# Varying a minibinder against a Reichenbachiella sensory transduction regulator

The target was a sensory transduction regulator from Reichenbachiella.

Target sequence: MELNNFMKSYAEEIKGNFSEYDDQRSVIVVPLEMDRQQAVVGEIDPENNLISISSKVCVVEDGIRFKDLLEENHRSTFGKFTIVNDFLKVESRSPADIVSDEILKRAIQEVANLADKWEMNITGRDIF

Starting minibinder: MTEKEKEDLARKEPLMPEMAEYLFQLMFRLKHKVRNSGLSEKRKKEVIKEAEEIYEEIIKEFYEKDVPYPPLTKFFYDLVEEQINEVKELIQ

In silico complex, binder last:
Amino acid sequence: MELNNFMKSYAEEIKGNFSEYDDQRSVIVVPLEMDRQQAVVGEIDPENNLISISSKVCVVEDGIRFKDLLEENHRSTFGKFTIVNDFLKVESRSPADIVSDEILKRAIQEVANLADKWEMNITGRDIF
Amino acid sequence: MTEKEKEDLARKEPLMPEMAEYLFQLMFRLKHKVRNSGLSEKRKKEVIKEAEEIYEEIIKEFYEKDVPYPPLTKFFYDLVEEQINEVKELIQ
């Protein structure tokens, strides 16, 4: 519940948008440079003391250069590329009980930018 | 197609919920962009309505068709891209 309140307030702060999936999950629009934008999901799992910030990149396909993604993982601070159910994502996982609002904001921005950048690089599609 | 191939493709059906969520998020992003555009309020409503109709058709076909991955993935991406590009042309 508190994570969804944070996500909603942050979306308003950055002039994005907010939609709630359920009490533990929501999605916001993060405005980016060059009039671009990205959707970022926030999820809290209290049982495991986890907050997950994530954004979808694309479906996993044979031509994806996974070595490049692993190298990008070394350069990023928060967002790391992962594969879930054959979908490539960028995600940042933090201990729910100690992560600060400022860390979450930085993670959201990095996740959004990485997902947007690599969606275009991988697919070649200008999906706004 | 062999029975093993059919079984292998069915095991990849976990992708379908991810694709549905991705489509919702594409529409969520598109609507936000239209709302913040320089279009008139009347035009914004028209574009959003058209986009929602396209989205509903895609989702209906997506859930009603038993199309195995990965041919579904290619077909789906191409269809989504075409629909989104048409909407982009409307919002200028």

Every structure and binding outcome here was predicted by computation, not measured.

## 1. L15V and Y22N

Model output for L15V with Y22N showed greatly impaired binding relative to the starting design, the first reference. Binder L15 had rested against target D86 and F87, while Y22 lay against target K56 and F87 and hydrogen-bonded to E119. The mutant could not be placed reliably, perhaps because its shorter side chains left that patch uncovered.

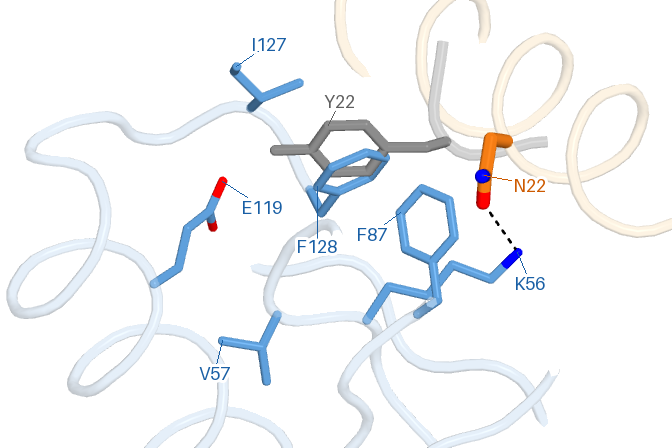
Y22N near target K56, F87 and E119, with the old side chain gray, the new one orange and target residues blue. Dashes in these pictures mark polar contacts in a single prediction; a bond that most other predictions lack is treated as absent in the text.

## 2. E18S and R35N

E18S with R35N was flagged for a large predicted affinity loss. Binder E18 had formed salt bridges with target K56 and K89, whereas R35 only grazed target N17. No dependable pose emerged, and removing the acid beside those lysines seemed the likelier cause.

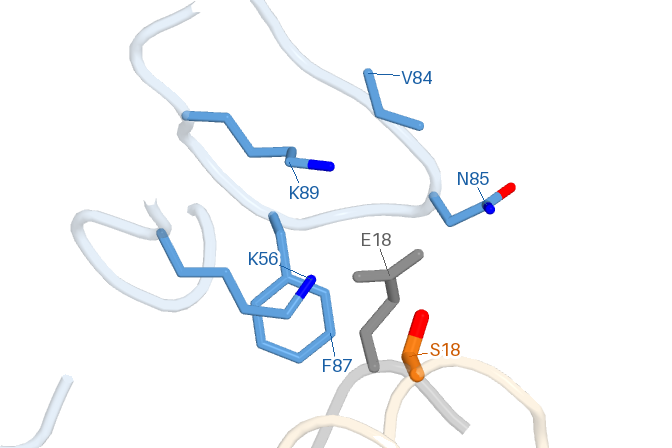
E18S near target K56, F87 and K89.

## 3. E18N and K88F

The computed effect of E18N with K88F on binding was strongly negative. Neutral replacements could preserve neither binder E18's salt bridges nor the one from K88 to target D126. Either loss could have mattered, and the mutant's placement was uncertain.

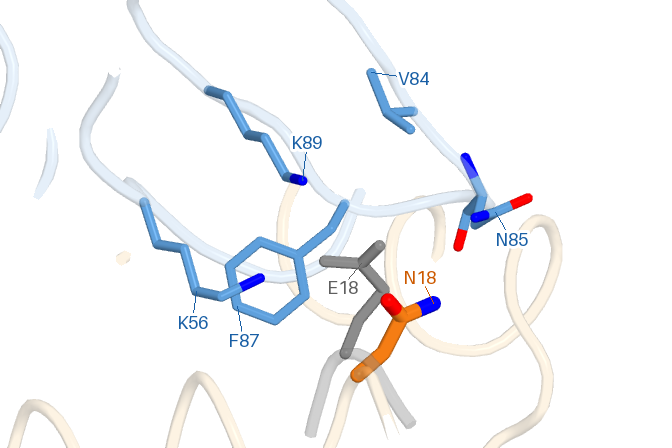
E18N overlaid on the reference pose, near target K56 and K89.

## 4. Y22I and I84Y

Predicted affinity after Y22I and I84Y was sharply reduced, leaving no convincing complex. Isoleucine lacked the ring and hydroxyl that binder Y22 had offered target F87 and E119. Binder I84 had touched target F128, where a bulkier tyrosine may have fitted poorly.

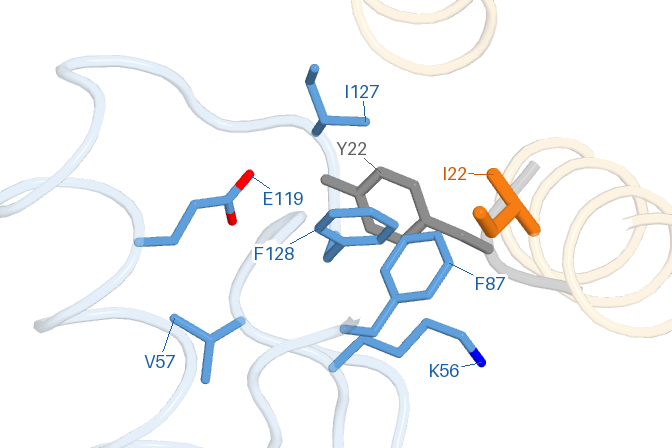
Y22I near target K56, F87 and E119.

## 5. Y22F and Q25L

Binding after Y22F and Q25L was, by prediction, much reduced. Both changes kept similar bulk but removed groups that had made hydrogen bonds, from binder Y22 to target E119 and from binder Q25 to target Y21. The pose became unreliable, suggesting that nonpolar packing alone was insufficient here.

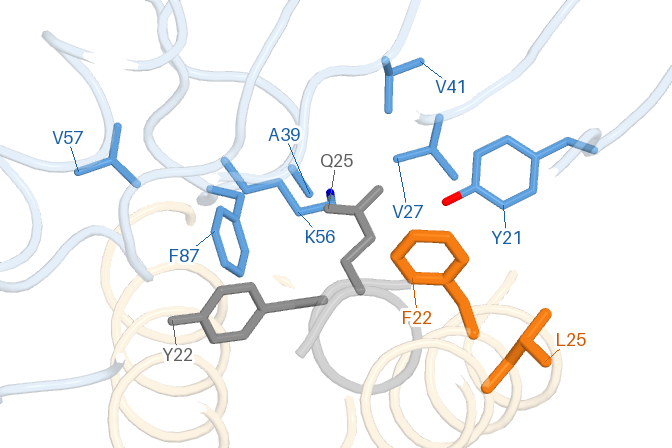
Q25L and Y22F overlaid on the reference pose, near target Y21, K56 and F87.

## 6. P14K and F28Y

Modelled binding by the P14K and F28Y mutant far surpassed that of the reference. Binder K14 touched target N85, as proline had. F28 had spread across target N17 to S19 and V27 to V29, but Y28 kept only S19. Elsewhere, binder R11 gained a salt bridge to target D86, and binder F76 and I84 met target V59 and I127, respectively, although E18 lost its bridge to target K89.

Proline lacks a backbone amide hydrogen, so replacing it may have helped the first helix settle, but neither change was tested alone. Both were carried into the new reference.

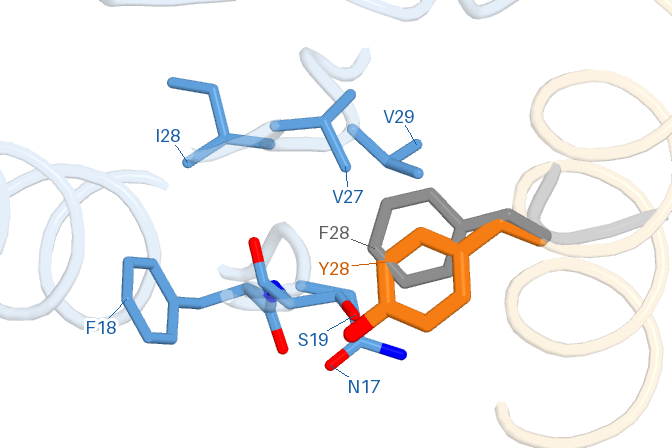
F28Y near target N17, S19, V27 and V29.

## 7. H32D and V80L

Model output for H32D with V80L indicated severely impaired binding and no trustworthy pose. Binder H32 had sat against target G16 and V29, and V80 against target I127. A charge on that uncharged surface, or leucine's extra length, may have been costly.

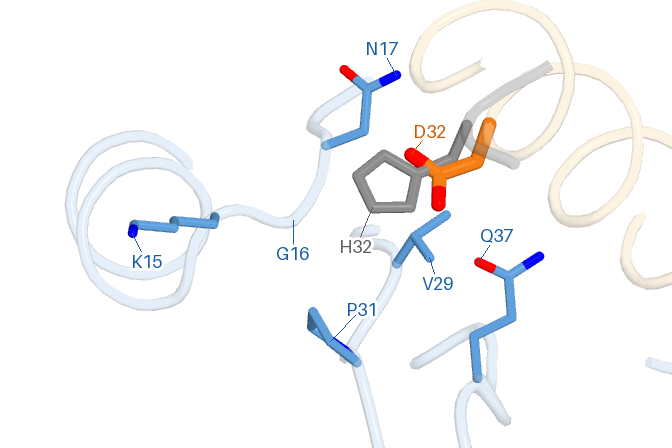
H32D overlaid on the reference pose, near target G16 and V29.

## 8. L15G and L26R

L15G with L26R drew a flag for a steep loss of computed affinity. Binder L15 had covered target V59 and D86, and L26 had met target F128. Glycine removed a side chain and probably loosened the helix, while arginine brought charge to a hydrophobic contact. Where the mutant sat remained unclear.

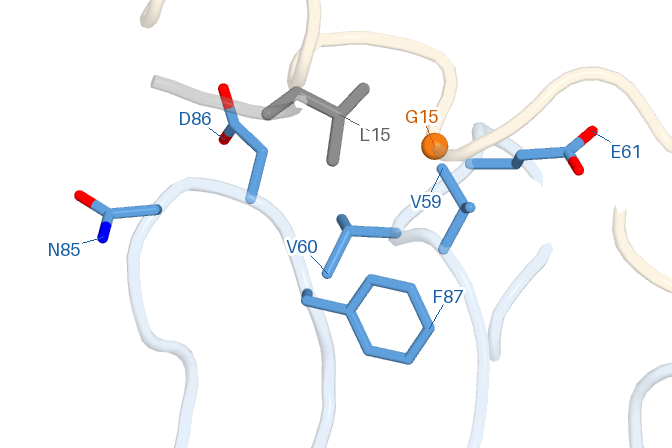
L15G overlaid on the reference pose, near target V59 and D86.

## 9. K14Q and R29D

The predicted effect of K14Q with R29D was heavily negative. Binder K14 had touched target N85, while R29 stretched along target Q37, Q38 and A39. No reliable complex resulted. Short, negative aspartate plausibly could not replace arginine there, especially with target E119 nearby.

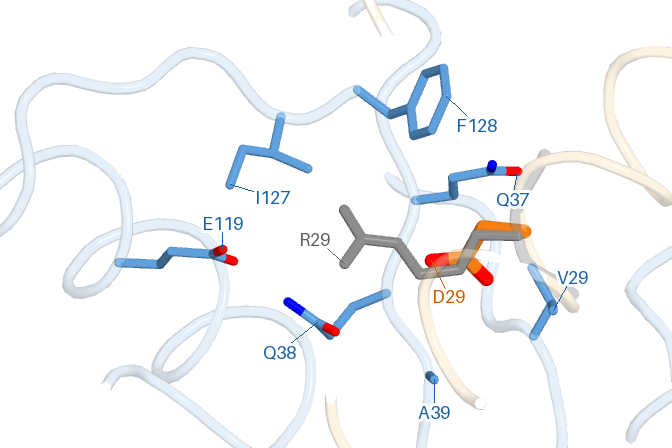
R29D overlaid on the reference pose, near target Q37, Q38 and E119.

## 10. E18D and K33S

Expected affinity after E18D and K33S fell steeply, and the pose was left in doubt. Binder E18 had engaged target K56, N85 and F87, and aspartate kept its charge with less reach. Serine could not reproduce binder K33's salt bridge to target D35 and was probably too short to touch target F128.

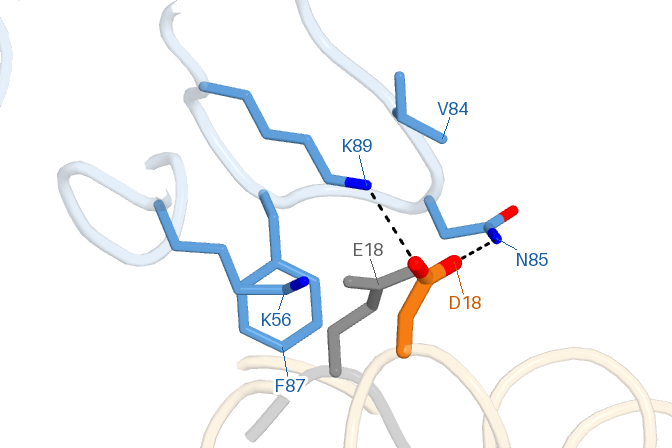
E18D near target K56, N85 and F87.

## 11. R11H and E21D

Binding after R11H and E21D was predicted to improve. Binder H11 replaced the salt bridge to target D86 with a hydrogen bond. Binder D21 kept glutamate's hydrogen bond to target Y21 but lost its bridges to target R25 and K56. Although binder F76 gained contact with target F87, the contacts did not clearly explain the improvement. This mutant became the reference.

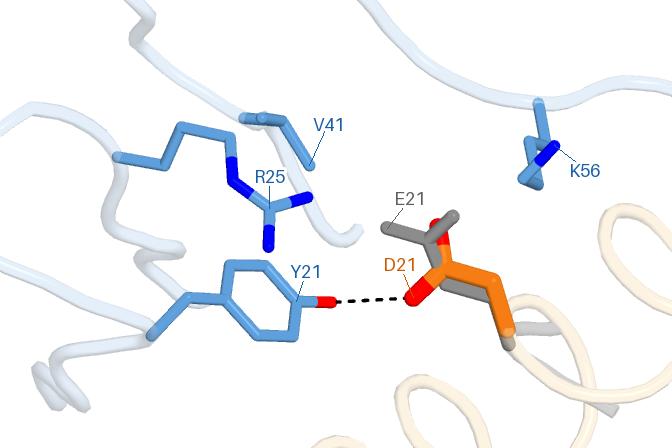
E21D near target Y21, R25 and K56.

## 12. K14T and F24K

Modelled binding by the K14T and F24K mutant trailed the reference badly, with no credible placement. Binder K14 had touched target N85, and F24 had leaned on target Y21. Losing that aromatic pairing may have hurt, as may threonine's weaker preference for helices.

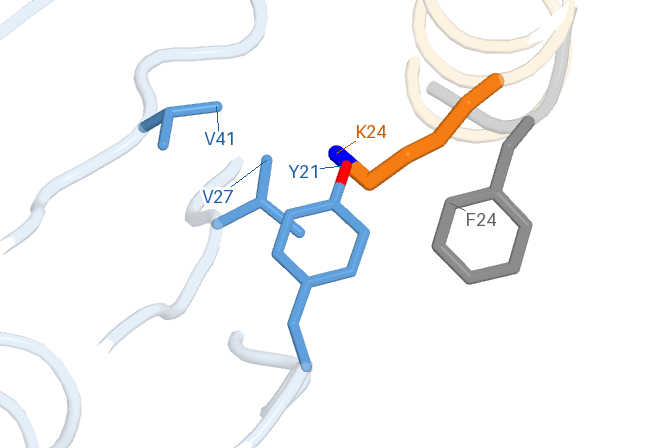
F24K overlaid on the reference pose, near target Y21.

## 13. Y22M and Y77A

Model output for Y22M with Y77A pointed to much weaker binding. Binder M22 retained tyrosine's packing against target K56 and F87, but not the hydrogen bond to E119. Binder Y77 had contacted target V59 and R125 and hydrogen-bonded to V59's backbone, whereas alanine merely brushed R125. Binder T73 and F76 also lost contacts, suggesting that the third helix had loosened its hold.

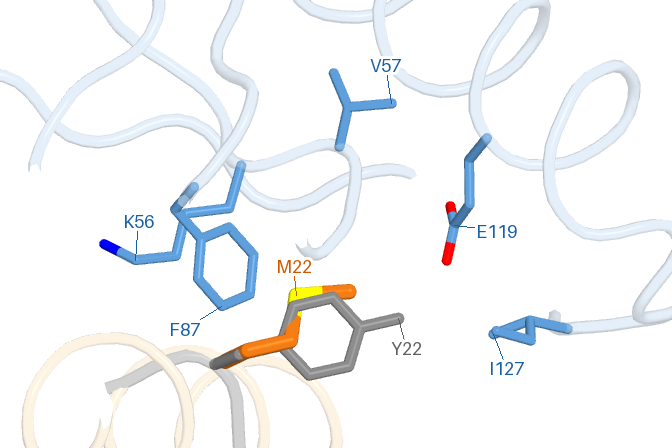
Y22M near target K56, F87 and E119.

## 14. H11R and Y28L

H11R with Y28L was flagged for a predicted affinity gain. Restoring binder R11 brought back the salt bridge to target D86. Binder L28 still touched target S19 without tyrosine's hydrogen bond, which therefore seemed dispensable. Salt bridges also formed from binder E18 to target K89 and from binder D21 to target K56, so better charge pairing may have contributed. Both changes entered the reference.

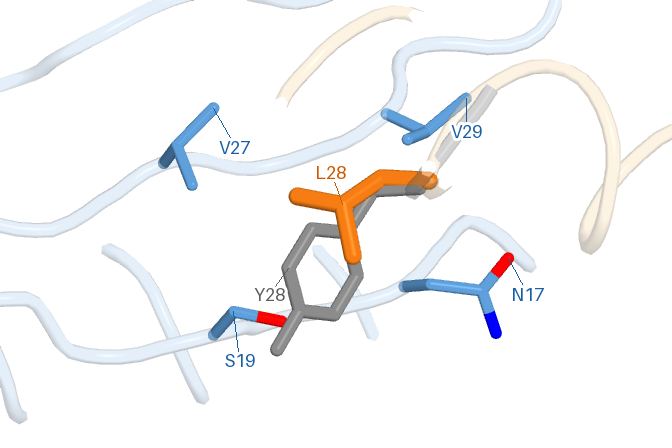
Y28L near target S19, V27 and V29.

## 15. K14S and L28K

The modelled effect of K14S with L28K on binding was sharply negative. Binder K14 and L28 had contacted target N85 and S19, but their replacements only skimmed target R25 and Q37, respectively. Those different neighbours implied a shifted binder, possibly because lysine was ill suited to the strand surface that leucine had covered.

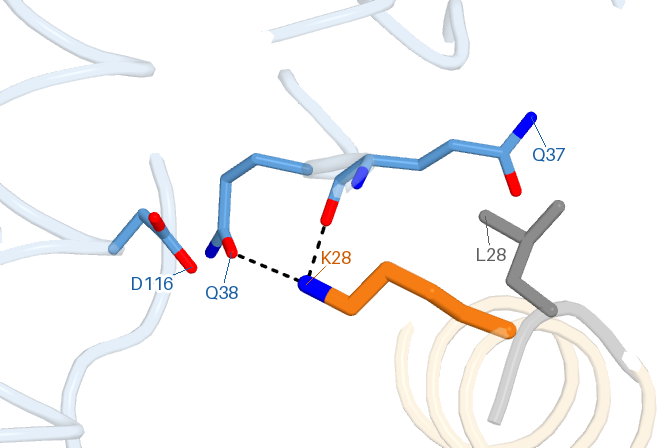
L28K near target Q37, Q38 and D116, with the old binder overlaid on the new pose.

## 16. L15Q and Q25I

Computed affinity after L15Q and Q25I was greatly reduced. Binder Q15 gained a hydrogen bond to target D86 but gave up leucine's contact with target V59. Binder I25 kept target K56 while losing glutamine's hydrogen bond to target Y21 and its packing against V27 and A39. The new polar contact apparently did not compensate.

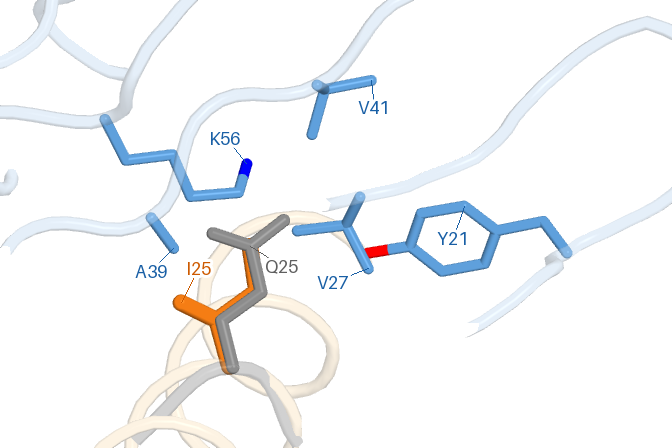
Q25I near target Y21, V27, A39 and K56.

## The best design and what the target wants

Mutant 14 was best overall, with predicted binding far better than the start and a confidently modelled interface. Its net changes were P14K, E21D and F28L.

Final sequence: MTEKEKEDLARKEKLMPEMADYLFQLMLRLKHKVRNSGLSEKRKKEVIKEAEEIYEEIIKEFYEKDVPYPPLTKFFYDLVEEQINEVKELIQ

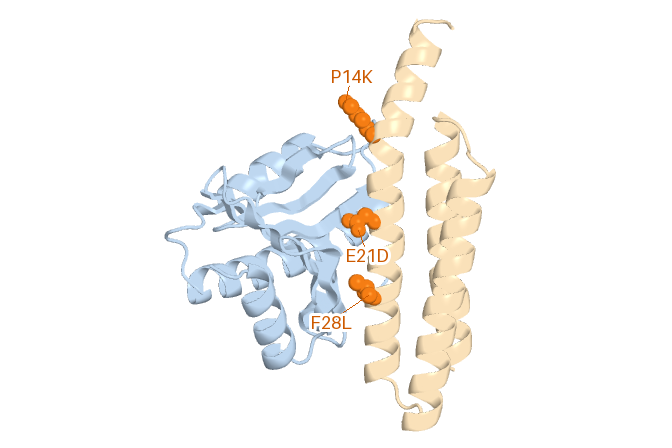
The final complex, with the target pale blue, the binder pale orange and side chains that differ from the start as orange spheres.

Because changes came in pairs, preferences at single positions remained inferences. Along the binder's first helix, the predictions favored complementary charges: E18 facing target K56 and K89, D21 facing target K56, R29 facing target E119, and K33 facing target D35. They also favored binder residues that both packed and hydrogen-bonded, namely Y22, Q25, H32 and, on the third helix, Y77. Hydrophobic binder residues L15, F24, L26, L28 and I84 filled out the interface, and the best designs carried lysine rather than proline at position 14.

The predictions disfavored mutants that shortened or neutralized binder E18, removed the hydroxyl of Y22, made position 25 nonpolar, made L15 smaller or polar, reversed the charge of R29, or put charges at binder positions 24, 26, 28 or 32.